# Antibody variants against a HigA family antidote protein

The target was an addiction module antidote protein of the HigA family, from Pseudomonadota.

Target sequence: MTAAAHHPGGVLAQRLEAVGVSPTELARQLGVPANRVTQIINGKRGVTGDSALRFAHWFGDAPEFWMNLQSRYDLELAEAESGRAIRSLPTGPAVRGHKPNRHVKST

Starting antibody Fv, numbered sequentially along each chain: VH: QVQLVQSGAEVKKPGASVKVSCKAFGYTFNTLVIHWVRQAPGQGLEWVGWILANFGMTRYAQKFQGRVTMTRDTSISTAYMELSRLRSDDTAVYYCARLDLSISGSLDSWGQGTMVTVSS VL: DIQMTQSPSSVSASVGDRVTIACQASQYIGTSLNWYQQRPGKAPQLLIYKASNLQSGVPSRFSGSGSGTDFTLTINSLQPEDFATYYCQQLRKGILTFGGGTKLEIK

This is the structural model for those sequences.
Amino acid sequence: MTAAAHHPGGVLAQRLEAVGVSPTELARQLGVPANRVTQIINGKRGVTGDSALRFAHWFGDAPEFWMNLQSRYDLELAEAESGRAIRSLPTGPAVRGHKPNRHVKST
Amino acid sequence: QVQLVQSGAEVKKPGASVKVSCKAFGYTFNTLVIHWVRQAPGQGLEWVGWILANFGMTRYAQKFQGRVTMTRDTSISTAYMELSRLRSDDTAVYYCARLDLSISGSLDSWGQGTMVTVSS
Amino acid sequence: DIQMTQSPSSVSASVGDRVTIACQASQYIGTSLNWYQQRPGKAPQLLIYKASNLQSGVPSRFSGSGSGTDFTLTINSLQPEDFATYYCQQLRKGILTFGGGTKLEIK
């Protein structure tokens, strides 16, 4: 596994270190069990939508910041495990791009 | 973009107190971490402390513990630093700066500074 | 608290010179080291963050390196606007400290 450093928990840990707030204190302020925060920091738990909303509220991010970190991590992990095999699979027919109205051509 | 605008220069006598304000112009005051940093004439930068705007949680440098109080008023997007029992060696420019937790982890926006002169 | 020792305290150099400024932390700080430039009469400005990343708008003649306890700021091909005072800074466990500064003067 390449990237404990790429897990969203690494970003969370770094930010808490900068402001000197313990994971337990963050959990208390967010109204969640302490182990939810510590498991995310340790890479044992992913960031869900609920966690993203709570972290974004506390830090002042858009919730998408946290969800994007999680999405990138999930794709990186999948790429490392299965990417070569997946790229050898067949592709479907191409889907043409659209003008601004974004309708798929039906005919 | 966060912009920080500080209150004007102050002249104080020893033993008095000073309260410097730092008004944030930006969408995210409640999420700001505001640091206070001072610089005596001809000297380096010295950290005073920080405040979390949303919760009012503070941390002070040990040197200032017991003499500094940092507060904020979220309704007007303003942070304050009050320093009491002033001495002549408190003469300095006092800066507020925001800590960026998103990208840099650094003080990436600074106020213009507030000169505080303590003289008999 | 983590002490930051900066050297030299001052340096004289000419336009076009290469200058290197050192910063040493009293404890391991990983790459959590930032550099600031302060021109006379002005507030400091962020130059480099996380040891080696240039802040937006900073010229490429500036570079930072190091990790752990030993860090350097390098300015290649000095320009007239680079004559200023430079500070390193760390932030761990919610405690921020600056180096003593390096004044870069025109020869």

All structures and binding outcomes here are computed predictions, not measurements.

## Heavy S102T

The variant with S102T in heavy CDR3 ranked about level with the starting design, which remained the template, the best design so far. Serine had lightly touched target Arg15, Asp61 and Phe65, while threonine brushed only Arg15. The edit kept the hydroxyl and added a methyl group, which apparently found nothing useful to do.

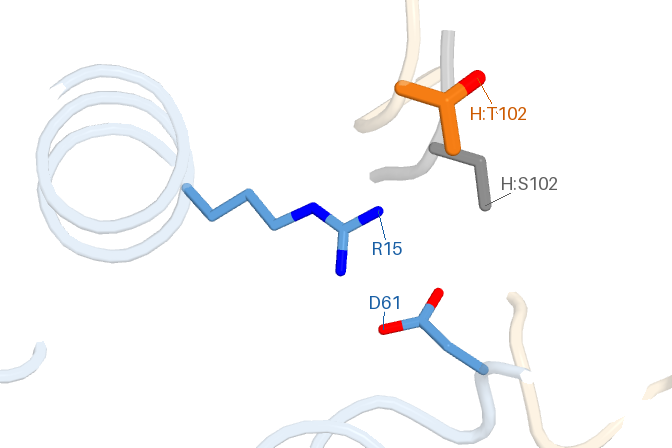
Heavy S102T is shown with the old side chain in gray, the new one in orange, and target Arg15 and Asp61 in blue. Here and below, any dashes link polar atoms that lie close in one sampled model; the discussion ignores those that don't recur across predictions.

## Heavy L99I

L99I, also in heavy CDR3, was predicted to bind more weakly than the template. Leucine had only grazed target Ala18, and the isoleucine variant could not be placed reliably. Branching closer to the backbone may have disturbed the loop, but so faint a contact did not explain the loss.

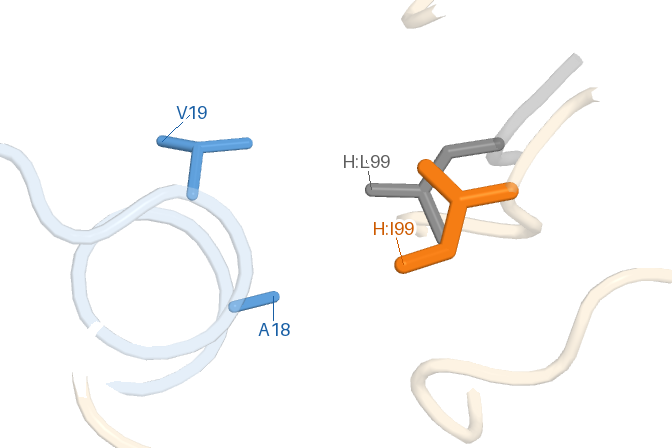
Heavy L99I is shown beside target Ala18 and Val19.

## Light K93Y

With K93Y in light CDR3, the variant ranked far lower. Lys93 had used its backbone to hydrogen-bond with target Glu17, including a link between the two main chains. The tyrosine variant had no dependable bound structure. Since tyrosine offers the same backbone groups, its bulky ring may have kept the loop from presenting them.

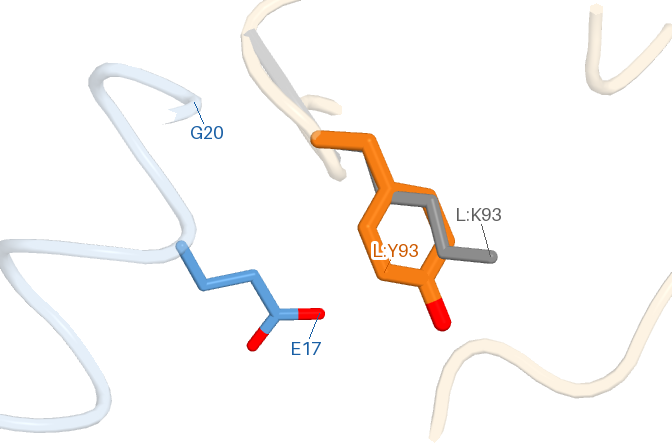
Light K93Y appears with target Glu17 and Gly20.

## Light K93R

K93R at the same position left the ranking essentially unchanged, and the template kept its lysine. Arginine reproduced the backbone hydrogen bonds to target Glu17. Long, flexible and positively charged like lysine, it probably let the loop keep its shape.

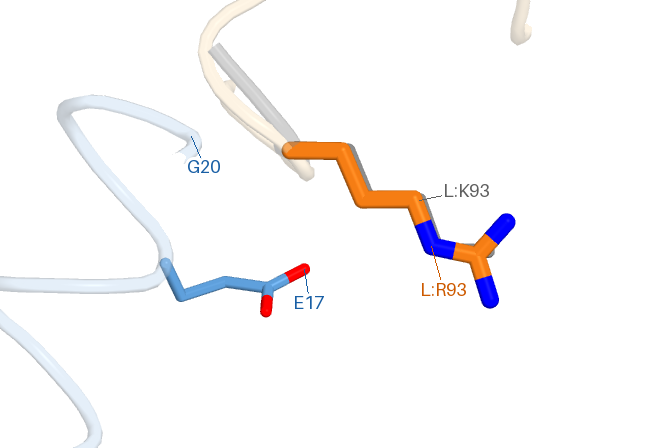
Target Glu17 and Gly20 are drawn alongside light K93R.

## Light L91Y

The light CDR3 edit L91Y ranked lower than the template. Leucine had rested against target Ala18, a small nonpolar residue on a helix. No trustworthy arrangement emerged with tyrosine, so its contacts were unknown, though the longer, rigid side chain may have been too large for the space.

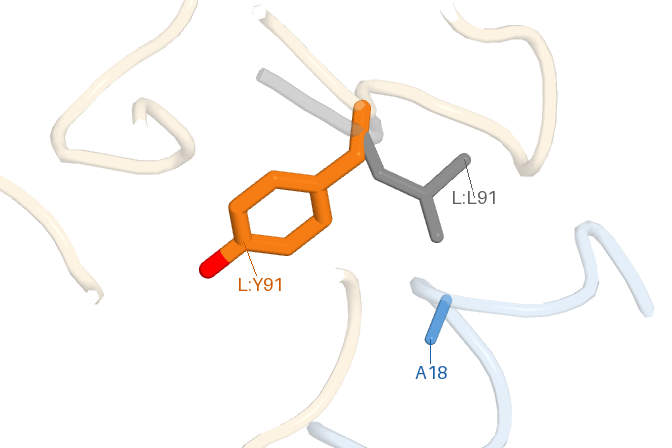
Light L91Y is shown next to target Ala18.

## Light G94S

Predicted binding was much weaker with G94S in light CDR3. Gly94 had formed a main-chain hydrogen bond with the backbone of target Glu17, and the serine variant's position on the target was uncertain. Glycine allows close approaches and backbone angles that other residues resist, so even a small side chain may have been too much.

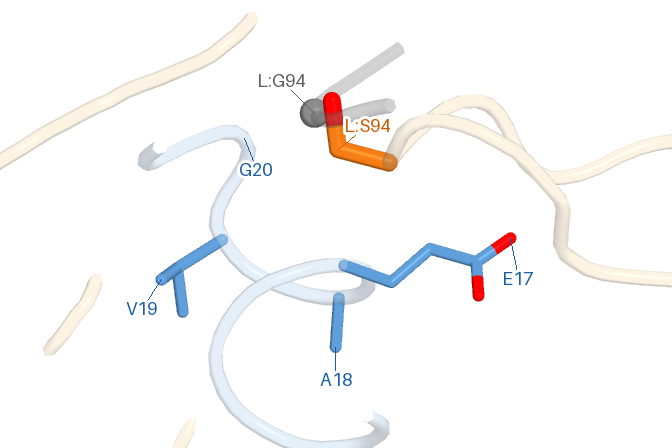
Light G94S appears with target Glu17, Ala18, Val19 and Gly20.

## Light L91D

L91D put a negative charge into light CDR3 and ranked about the same as the template, so it was not kept. Aspartate gave up leucine's packing against target Ala18 and made no consistent contact of its own. Light Lys93 also lost its bond to the backbone of target Glu17.

Elsewhere, heavy Asn54 gained a hydrogen bond to the backbone of target His57 and contact with target Phe59, while heavy Phe55 settled against target His57. These gains may have offset the light-chain losses.

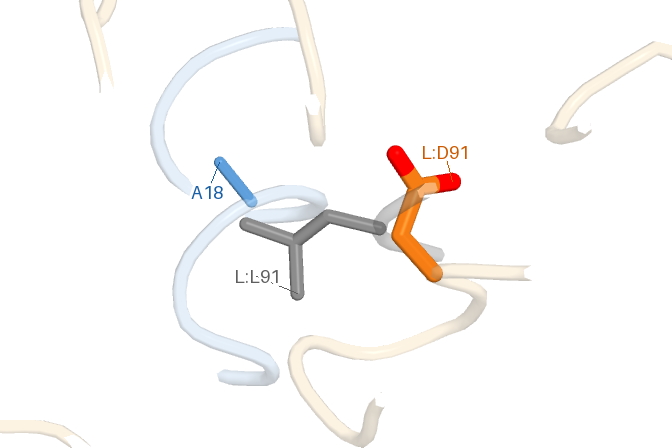
Light L91D is drawn with target Ala18.

## Heavy V33L

V33L in heavy CDR1 ranked far higher, and this variant became the template. Valine had just reached target Val19, whereas leucine lightly touched both Ala18 and Val19. In the neighboring loop, heavy Asn54 gained a hydrogen bond to the backbone of target His57 and packed against target Phe59.

Leucine's extra reach suited the nonpolar end of the target helix, but its own contacts were slight for so large an effect. It may have helped the heavy-chain loops sit better as a group.

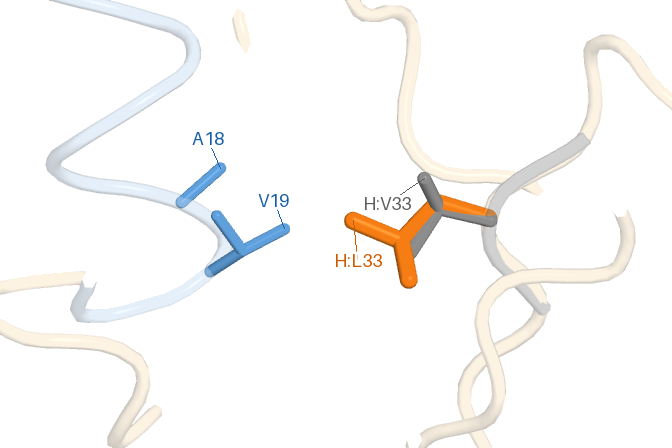
Heavy V33L is shown near target Ala18 and Val19, with the old binder laid onto the new pose.

## Heavy F55N

The variant carrying F55N in heavy CDR2 was predicted to bind more tightly and took over as the template. Phenylalanine had lain against target Trp58, which asparagine only skimmed, but heavy Met57 now packed against that tryptophan. Removing the bulky ring may have let the flexible methionine take over its job, with a small polar residue left alongside.

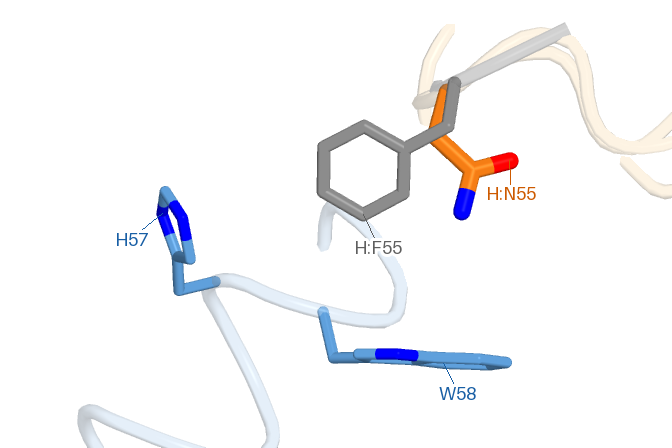
Heavy F55N appears beside target His57 and Trp58.

## Light G94I

G94I in light CDR3 ranked far lower than the updated template. Glycine had bonded to the main chain of target Glu17, while isoleucine yielded no reliable model of the complex. A side chain branched next to the backbone restricts its angles and takes up room, either of which could have disrupted this close approach.

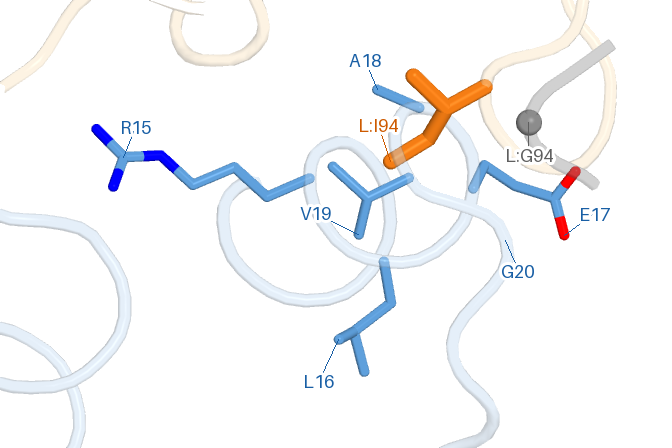
Light G94I is laid onto the earlier design's pose, with target Arg15 through Gly20 drawn.

## Heavy G105F

With G105F in heavy CDR3, the variant ranked higher, and the edit was carried forward. Glycine had made only glancing contact with target Gln14. Phenylalanine packed against both Gln14 and Arg15 on the target helix. These residues have polar tips but hydrocarbon stems, and a broad, flat ring probably covered surface that glycine had left unused.

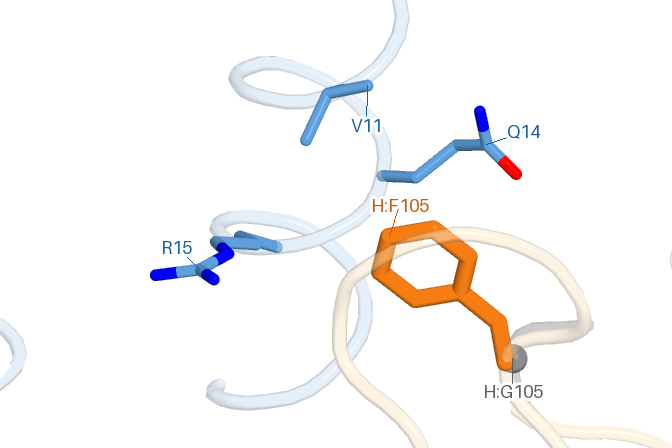
Heavy G105F is shown with target Val11, Gln14 and Arg15.

## Heavy L52M

L52M in heavy CDR2 made no clear difference to predicted binding, so leucine stayed. In the template, Leu52 only brushed target Trp58. Methionine packed against target Trp58 and Phe59, and heavy Leu33 made firmer contact with target Val19. The added contacts brought no advantage, for reasons the structures did not reveal.

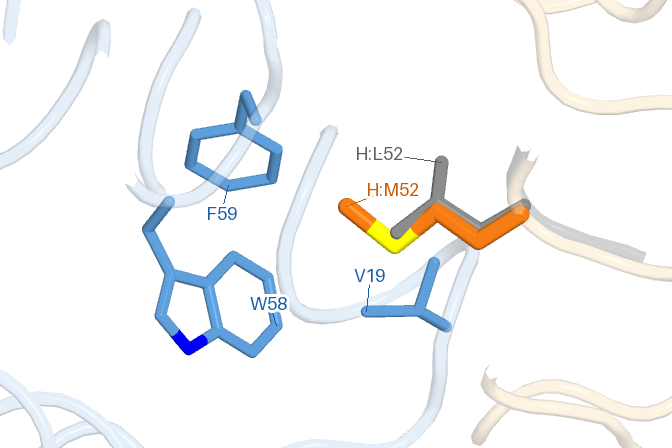
Target Val19, Trp58 and Phe59 are drawn with heavy L52M.

## Heavy N54D

The heavy CDR2 edit N54D was predicted to bind more weakly. Asparagine had hydrogen-bonded to the backbone of target His57 and Trp58 while resting against target Phe59 and Gly60. Aspartate kept the packing but lost the hydrogen bonds.

The two side chains are nearly the same shape, which pointed to chemistry as the cause. Asparagine's amide can donate hydrogen bonds to backbone carbonyls, such as those left free at the end of a helix, and a charged aspartate cannot.

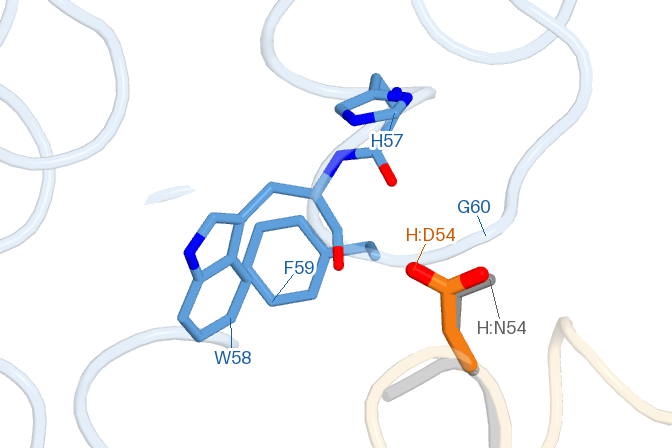
Heavy N54D appears with target His57, Trp58, Phe59 and Gly60.

## Light G94L

G94L in light CDR3 ranked much lower than the template. Leucine packed against target Gly20, but glycine's main-chain bond to target Glu17 disappeared, as did the backbone bonds from neighboring light Lys93. Making room for the side chain seemed to have displaced this stretch of the loop, a reading that also fitted the serine and isoleucine outcomes.

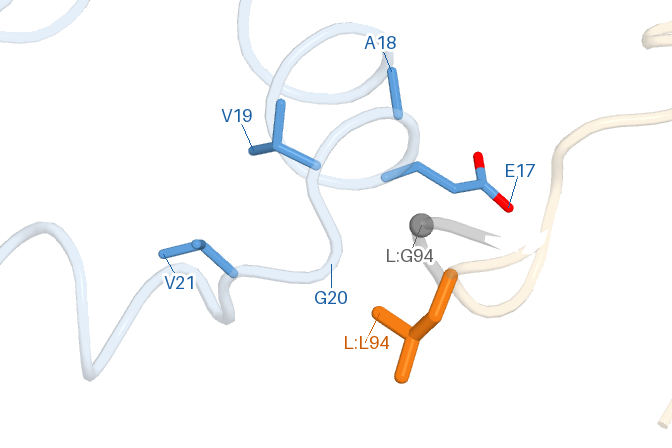
Light G94L is shown with target Glu17 through Val21.

## Heavy N30I

The variant with N30I in heavy CDR1 ranked on a par with the template and was not adopted. Asparagine and isoleucine each made only faint contact with target Phe59 and Gly60. The position probably lay too near the rim of the interface for the switch from polar to nonpolar to matter.

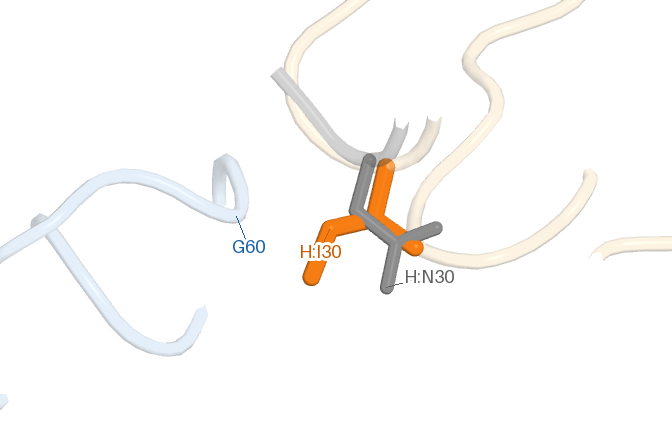
Heavy N30I is drawn near target Gly60.

## Heavy F105H

F105H in heavy CDR3 ranked lower. Histidine still packed against target Gln14 and added a hydrogen bond to it, but lost phenylalanine's packing against target Arg15. The smaller, more polar ring likely covered less of the helix, and a hydrogen bond that competes with water may have been poor compensation.

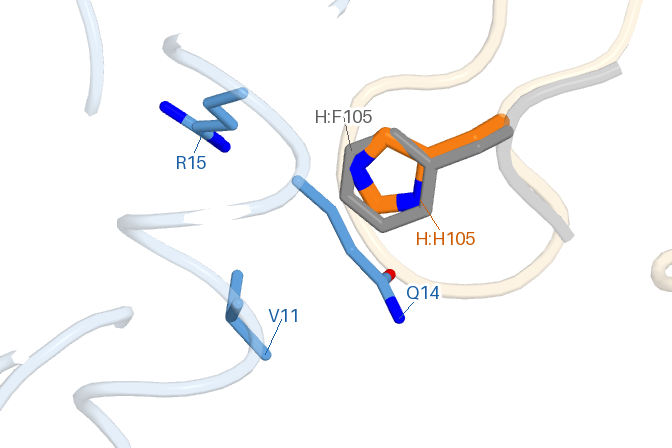
Heavy F105H appears alongside target Val11, Gln14 and Arg15.

## Heavy F105L

With F105L at the same site, the variant was predicted to bind more weakly than the template. Leucine kept the packing against target Gln14 but not Arg15, while heavy Arg59 gained a hydrogen bond to the backbone of target Val19. A polar and a nonpolar replacement had both lost the same contact, suggesting that phenylalanine's advantage lay in spanning both target residues.

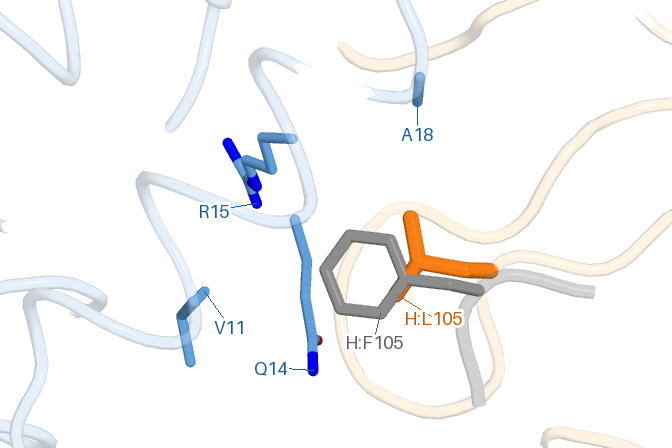
Heavy F105L is shown with target Val11, Gln14, Arg15 and Ala18.

## Light K93N

The ranking held steady with K93N in light CDR3, and the template was unchanged. Asparagine made the same backbone hydrogen bonds to target Glu17 as lysine had. Because it is shorter and neutral, neither length nor positive charge appeared necessary here, provided the main chain stayed in place.

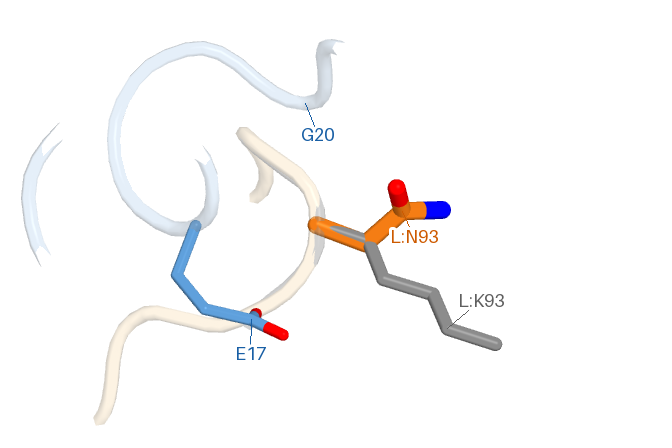
Light K93N is drawn beside target Glu17 and Gly20.

## The final design

The best design combined heavy V33L, F55N and G105F with the original light chain. It ranked far higher than the start, and its interface was predicted with confidence.

Final sequence: VH: QVQLVQSGAEVKKPGASVKVSCKAFGYTFNTLLIHWVRQAPGQGLEWVGWILANNGMTRYAQKFQGRVTMTRDTSISTAYMELSRLRSDDTAVYYCARLDLSISFSLDSWGQGTMVTVSS VL: DIQMTQSPSSVSASVGDRVTIACQASQYIGTSLNWYQQRPGKAPQLLIYKASNLQSGVPSRFSGSGSGTDFTLTINSLQPEDFATYYCQQLRKGILTFGGGTKLEIK

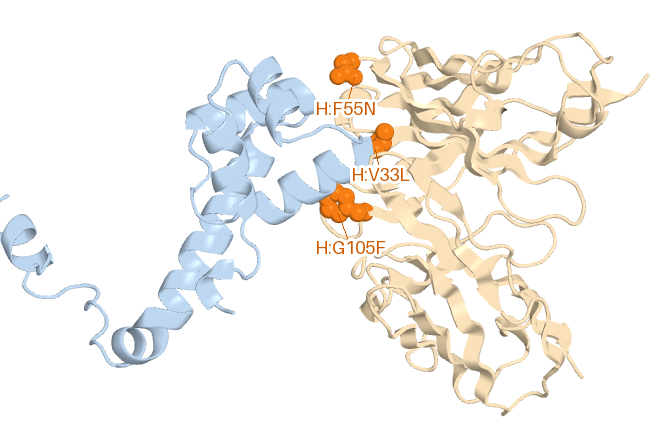
The whole final complex is shown with the target in pale blue, the binder in pale orange, and the side chains changed by heavy V33L, F55N and G105F as orange spheres.

## What this target wants from a binder

Along the target helix spanning Gln14 to Val19, the predictions favored well-fitted nonpolar side chains. Heavy position 105 did best with a phenylalanine across target Gln14 and Arg15, and heavy position 33 preferred leucine to valine. In the final model, heavy Leu101 met target Arg15 with both packing and a backbone hydrogen bond, heavy Trp50 covered target Val19, and light Leu91 lay against target Ala18.

At target Glu17, they favored a closely fitted light CDR3, with backbone hydrogen bonds from positions 93 and 94. That meant glycine at light 94, while lysine, arginine or asparagine served at light 93. Light Arg92 added a salt bridge to target Glu17 and light Lys50 a hydrogen bond to target Gln14, though neither was varied.

From target His57 to Gly60, they favored a hydrogen-bond donor for the backbone, supplied by heavy Asn54. Asparagine was preferred to phenylalanine at heavy 55, with heavy Met57 covering target Trp58. Heavy Ser102 extended the interface to target Phe65.

The predictions argued against adding a side chain at light 94, and against tyrosine at light 91 or 93, aspartate at heavy 54, isoleucine at heavy 99, and histidine or leucine at heavy 105. Extra contact alone did not ensure a higher rank, and the favored variants added packing while keeping the backbone hydrogen bonds intact.